The binder covers a mostly helical surface on a helix-turn-helix protein from Xanthomonadaceae. Small hydrophobic side chains lie there among charged and polar ones, with loops at the edges. All structures here are predicted, and every statement about binding comes from computed assessments of those structures, not from measurement.

Target sequence: MQTSFPFIAMMPPPKDAPDALISRVSSESEAVAVAMQARGFKQSWYAAHLGKSEAYISQIVNGHRRVPDWFVEPFCVLSGSNLLRQYRDWQEALAMVREQSCARRAIRQMAEQLRAVA

Starting binder sequence: MSSLADEVIRRAGLSREERLTLTFAASGYFFGPIDYYESLLRRLGASPEEARRILEEWAREAERLAGDPEAMSRYIDRQLERLAEIVRRAAR

Folding the sequences together gives this model.
Amino acid sequence: MQTSFPFIAMMPPPKDAPDALISRVSSESEAVAVAMQARGFKQSWYAAHLGKSEAYISQIVNGHRRVPDWFVEPFCVLSGSNLLRQYRDWQEALAMVREQSCARRAIRQMAEQLRAVA
Amino acid sequence: MSSLADEVIRRAGLSREERLTLTFAASGYFFGPIDYYESLLRRLGASPEEARRILEEWAREAERLAGDPEAMSRYIDRQLERLAEIVRRAAR
């Protein structure tokens, strides 16, 4: 049902979770499940407003379906919580740190090899 | 959440989502009506008066600890231990 789009636009801005909480969430599906409690609405309510089946929402909540990119912003508005977006951003930042750490380690190992040849 | 305190709270019958909801509440991040959080604490064995005191304390301390994630995290861990003690007391 596509009529939920104007409803989403009228919602108050979602609230940011404190930084200390974000690391306690173990998955995007868990972030979704916890955030749903912020409104006390059933999965059927989210399904209707997001234009999806209840089964689709249930699969996201129980971790059987990945959270798609399009889901994040409207879900945060509907739930009233930015936790899902914050969790995803935090995971992306950790991935970037790991890539940078690997690159620095590789550069250091190459520098060690060059010194040993000299 | 995998602490010993969490395991004690799990045995009291709260789902993982319910336990995380209380963890978030301990940081002052309330998602729903206050009566819902009170009901979770009562399911652990707190009296209505004790549950309300805990929730008021969490809201107050969260404001004091804002901006200090490490202190907030330690506070949350202490509150989970507090909840585990409520469960142990009720089991006696």

Each variant makes one mutation in the binder and is compared with the running best, which at first is the starting design.

F24W enlarges Phe24, in the binder's second helix, which rests against target Leu21, Val34 and Leu83. The mutation is a probable impairment. The variant has no reliable modelled placement, perhaps because this hydrophobic patch has too little room for an indole.

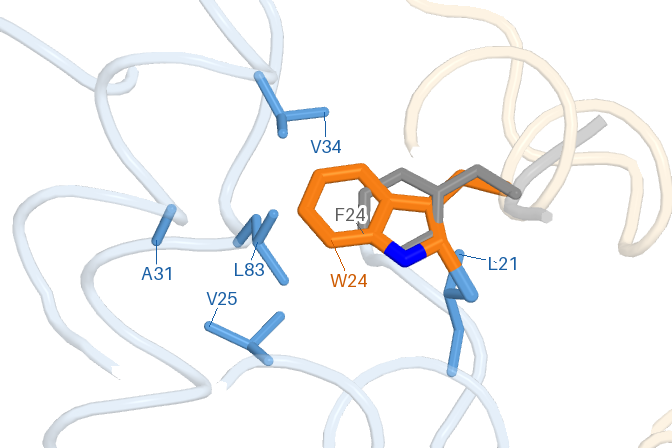
F24W beside target Leu21, Val25, Ala31, Val34 and Leu83, with the old side chain gray, the new one orange and target residues blue. Here and below, any dashes link polar atoms that lie close in one sampled model; the text goes by what most predictions agree on, which may be fewer bonds.

D77Y replaces Asp77, in the fifth helix, which forms a salt bridge with target Arg24. Compared with the running best, it is predicted to reduce affinity. The binding mode becomes uncertain, and either the lost charge or the added bulk could be responsible.

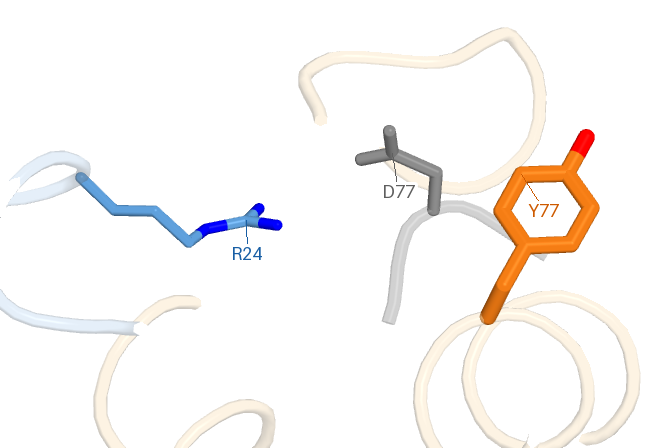
D77Y beside target Arg24.

G32M adds a side chain at Gly32, a loop residue that just grazes target Ala38. All told, the variant is expected to bind more weakly. No dependable complex emerges; the loop may need glycine's small size or backbone freedom.

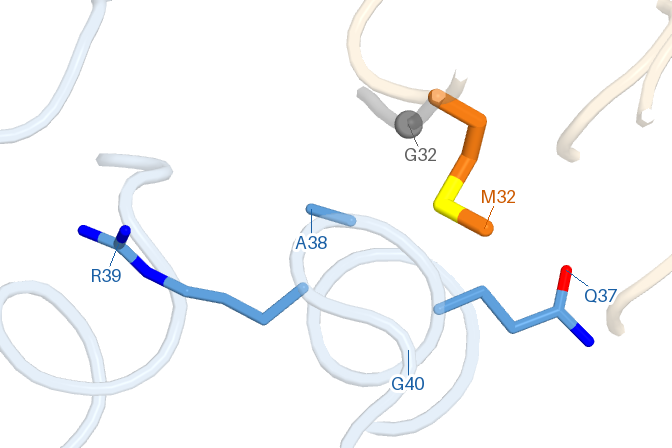
G32M with target Gln37, Ala38, Arg39 and Gly40.

Y36H changes Tyr36, in the third helix, which lies against target Gln37 and hydrogen-bonds to it. This is a probable improvement, and it becomes the running best. His36 hydrogen-bonds to both the side chain and the backbone of that glutamine. Binder Glu17 and Glu18 also gain contact with it, and binder Thr21 meets target Ala38. The smaller ring may let the second helix settle closer.

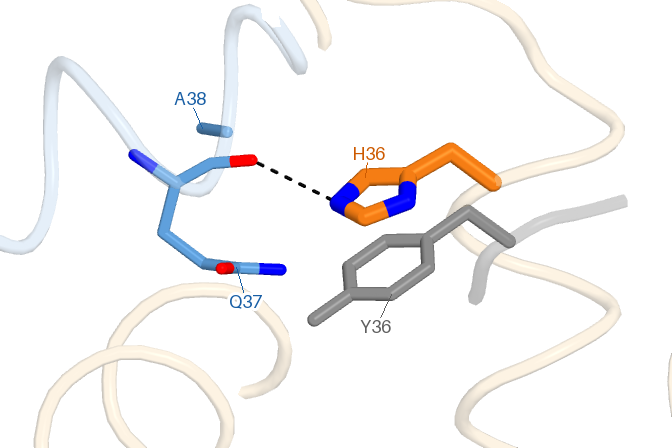
Y36H with target Gln37 and Ala38.

L20F puts a ring in place of Leu20, in the second helix, which contacts target Glu30 and Val34. It is predicted to lower affinity. Phe20 keeps both partners and adds target Arg24, while binder Thr21 and His36 gain contacts, but binder Phe24 loses target Val25. The ring may disturb neighbouring packing more than the additions repay.

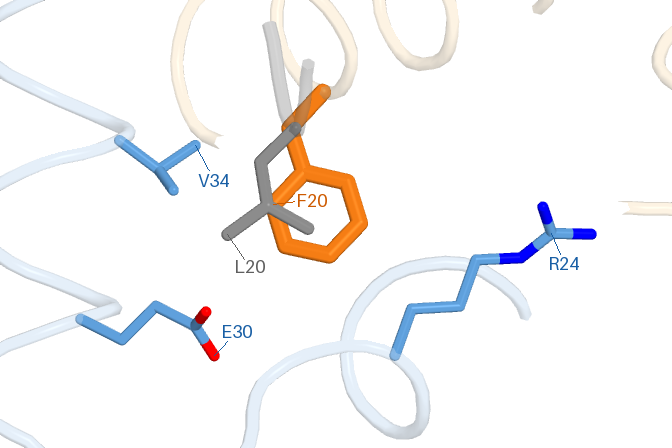
L20F with target Arg24, Glu30 and Val34.

F31Y adds a hydroxyl to Phe31, a loop residue that sits against target Ala35, Ala38, Arg39 and Ser81 and hydrogen-bonds to that arginine through its own backbone. Overall, the modelled variant binds more weakly. Its position on the target is unresolved, possibly because the site cannot take a longer, more polar group.

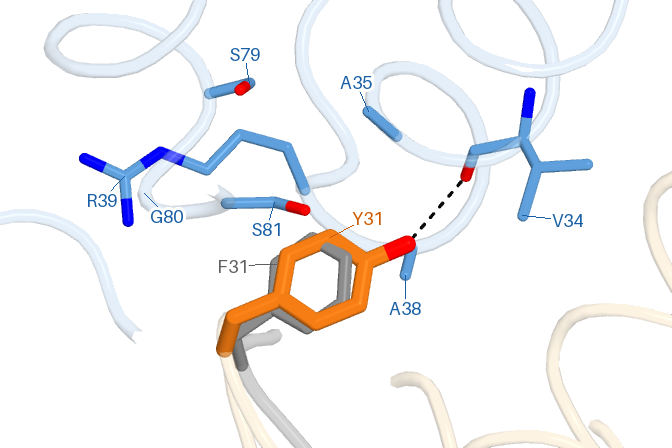
F31Y amid target Val34, Ala35, Ala38, Arg39, Ser79, Gly80 and Ser81.

L20A trims the leucine that lies on target Glu30 and Val34 to a methyl group. The result is a probable impairment. The variant docks unconvincingly, and alanine is presumably too short to cover the valine.

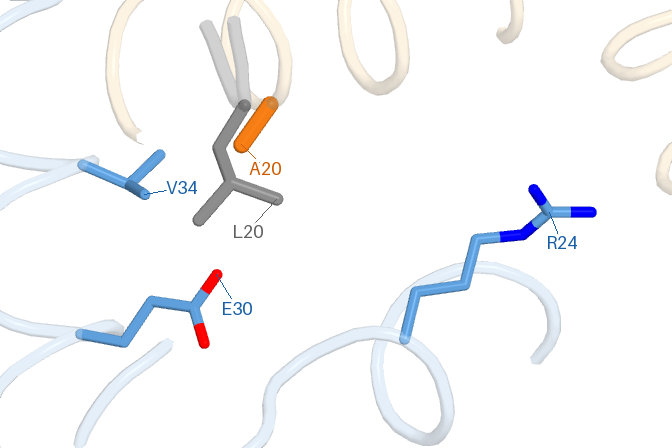
L20A with target Arg24, Glu30 and Val34.

I76F swaps Ile76, which leans on target Arg24 from the fifth helix, for an aromatic residue. Against the running best, it is predicted to reduce affinity sharply. No trustworthy arrangement is found, suggesting that a rigid ring fits poorly where the branched chain sat.

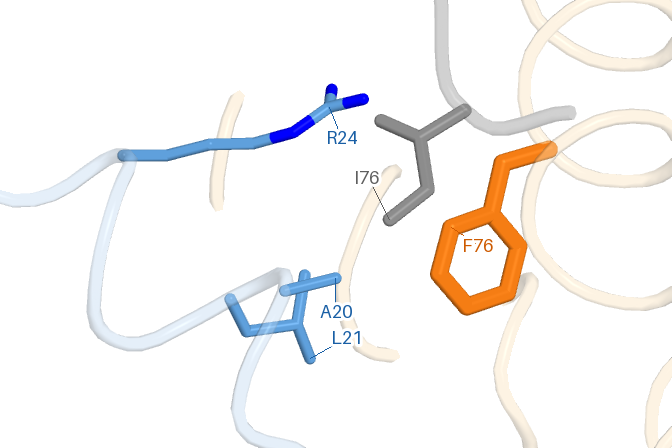
I76F near target Ala20, Leu21 and Arg24.

S27E lengthens and charges Ser27, a second-helix residue touching target Leu21. On balance, the variant is expected to bind less well. Glu27 only brushes target Pro18, Leu21 and Arg24. Binder Phe31 and His36 gain contacts, but binder Leu20, Phe24 and Tyr29 each lose one. A carboxylate beside hydrophobic surface may be unsettling the fit.

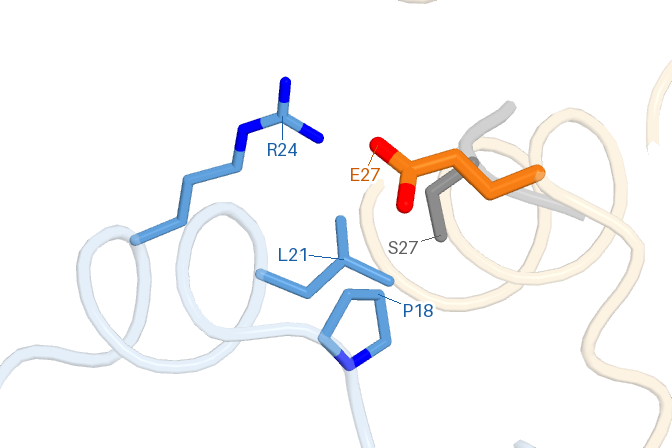
S27E with target Pro18, Leu21 and Arg24.

T23R replaces Thr23, also in the second helix, which makes only glancing contact with target Leu21 and Arg24. A large impairment is probable. The prediction cannot place this binder with assurance, and crowding or repulsion between the two arginines is a plausible cause.

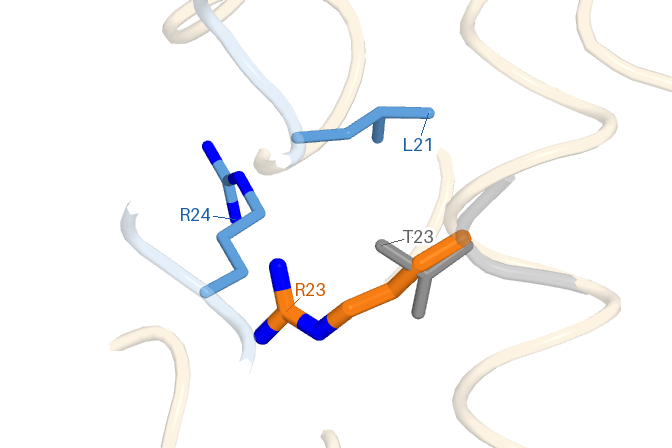
T23R, laid onto the earlier design's pose, beside target Leu21 and Arg24.

E18K reverses the charge of Glu18, which rests on target Gln37 from the second helix. It is predicted to cut affinity substantially. The complex is poorly defined, and one contact with a neutral glutamine does not explain so large an effect.

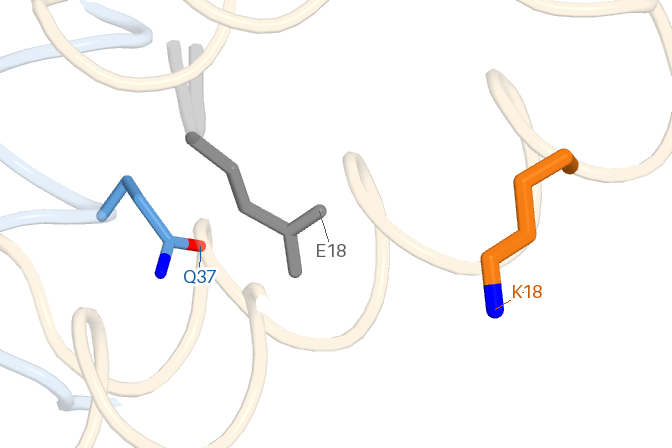
E18K, laid onto the earlier design's pose, beside target Gln37.

L20Y sets a phenol where Leu20 meets target Glu30 and Val34. All told, the computed binding is weaker. The variant finds no settled orientation. Together with the phenylalanine result, this suggests that a flat ring substitutes poorly for leucine here.

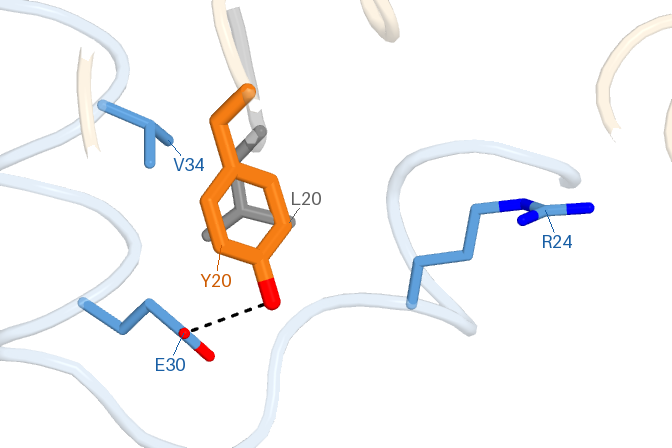
L20Y with target Arg24, Glu30 and Val34.

E18R gives Glu18, the neighbour of target Gln37, a guanidinium group. This is a probable large impairment. As with lysine, the docking is unreliable. Positive charge may be unwelcome near this arginine-bearing surface, or the glutamate may support the binder's own fold.

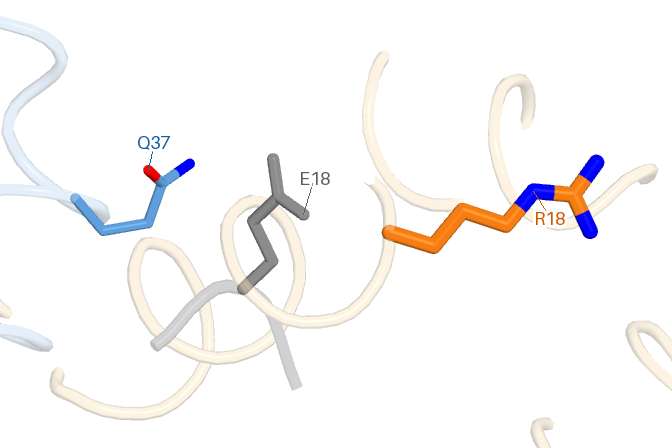
E18R, laid onto the earlier design's pose, beside target Gln37.

P33I replaces Pro33, a loop residue in faint contact with target Arg39. Relative to the running best, it is predicted to reduce affinity greatly. No credible binding geometry results. So light a contact hardly accounts for this, and proline may instead be holding the loop in shape.

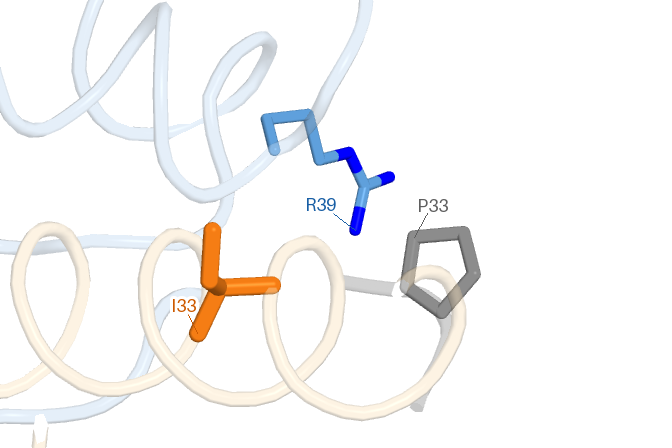
P33I, laid onto the earlier design's pose, beside target Arg39.

L40M alters Leu40, in the third helix, which only skims target Gln37. Overall, the variant is expected to bind about the same, and the mutation is not kept. Met40 is just as peripheral, which probably explains the tolerance. New contacts from binder Thr23 to target Arg24 and from binder His36 to target Gly40 bring no evident benefit.

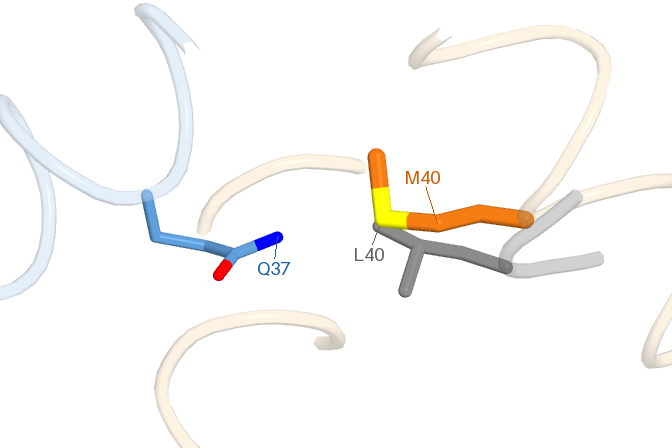
L40M beside target Gln37.

S73L replaces Ser73, in the fifth helix, whose side chain and backbone both hydrogen-bond to target Arg24. It is a probable large improvement and joins Y36H in the running best. Leu73 lies on target Ala20, binder Ile76 reaches target Leu21, and binder Phe24 reaches target Ala17. The serine's hydrogen bonds disappear, as do the salt bridge from binder Asp77 and the contacts of binder Ser27 and Tyr29 with target Leu21. Burying hydrophobic surface appears to be worth more than exposed polar bonds that compete with water.

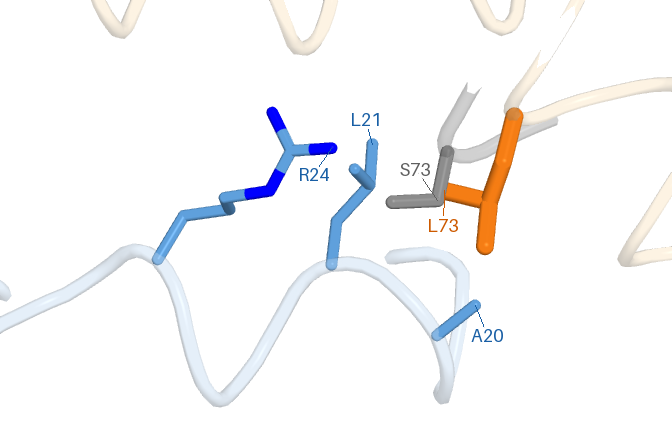
S73L with target Ala20, Leu21 and Arg24.

L73K puts a charge on the new leucine, which covers target Ala20. Compared with the running best, it is predicted to reduce affinity markedly. Lys73 holds no lasting contact with the target, and gains at binder Thr23 and Tyr29 do not compensate. This supports the inference that the position needs a nonpolar side chain.

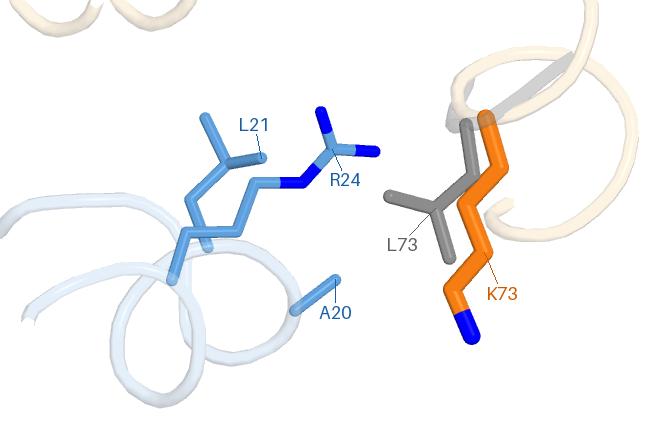
L73K with target Ala20, Leu21 and Arg24.

F31L shrinks the loop's Phe31, which now contacts target Ala35, Ala38, Gly80 and Ser81 and keeps its backbone bond to target Arg39. All told, the variant is predicted to bind more strongly, and it becomes the running best. Leu31 retains the backbone bond and the contacts with target Ala38 and Ser81. Binder Gly32 and Tyr37 now hydrogen-bond to the backbone of that alanine, and target Val34 gains binder Phe24 while losing binder Glu17. Less bulk seems to let the loop sit closer, consistent with the weaker prediction for tyrosine.

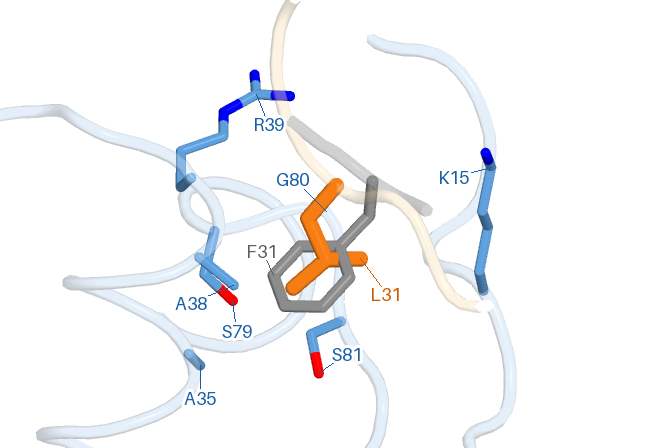
F31L amid target Lys15, Ala35, Ala38, Arg39, Ser79, Gly80 and Ser81.

L20H brings an imidazole to Leu20, still lying on target Glu30 and Val34. It is a probable impairment. His20 keeps those contacts, touches target Arg24 and hydrogen-bonds to its backbone, but binder Arg16 loses its own bond to that backbone. The bond is merely traded, and leucine's size and aliphatic shape seem to suit the site better than any replacement tried.

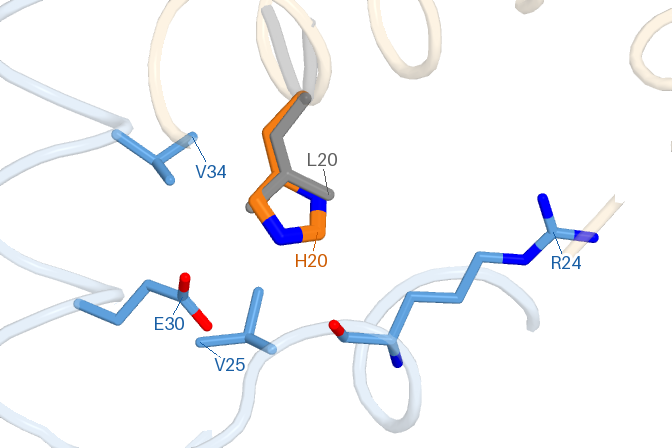
L20H with target Arg24, Val25, Glu30 and Val34.

The best design overall carries F31L/Y36H/S73L. It is predicted to bind far more strongly than the starting design, and its modelled interface is well defined.

Final binder sequence: MSSLADEVIRRAGLSREERLTLTFAASGYFLGPIDHYESLLRRLGASPEEARRILEEWAREAERLAGDPEAMLRYIDRQLERLAEIVRRAAR

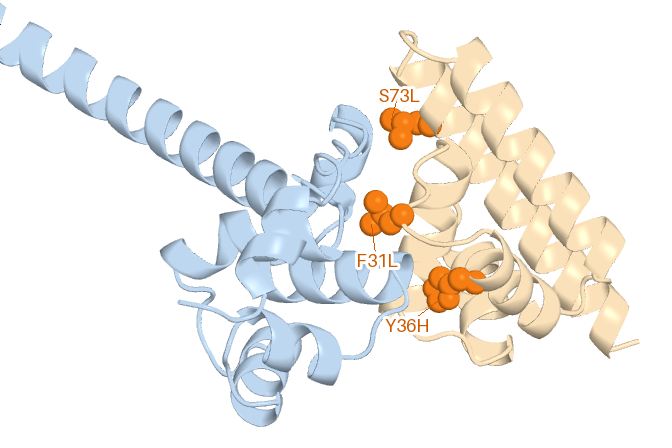
The whole final complex, with the target pale blue, the binder pale orange and the side chains that differ from the start as orange spheres.

The predictions favor closely fitted hydrophobic side chains on this target. Binder Phe24 spans the patch formed by target Ala17, Pro18, Leu21, Val25, Val34 and Leu83, with binder Leu20 alongside on target Glu30 and Val34. Binder Leu73 and Ile76 extend the cover over target Ala20 and Leu21, even at the cost of polar bonds to target Arg24.

Around target Gln37 to Arg39, the models prefer compact residues and hydrogen bonds to the backbone. That means leucine at binder position 31, glycine at 32, proline at 33 and histidine at 36, with glutamate retained at 18. Binder Arg16 pairs with target Glu30, and binder Tyr29 lies along target Lys15 to Pro18, though neither was varied.

The predictions argue against new or larger rings at binder positions 20, 24, 31, 76 and 77, and against shortening Leu20 to alanine. They disfavor positive charge at 18, 23 and 73, glutamate at 27, and replacing the loop's glycine or proline with a bulky hydrophobic residue. Extra contacts alone are a poor guide, since several variants gain them and are still predicted to bind more weakly.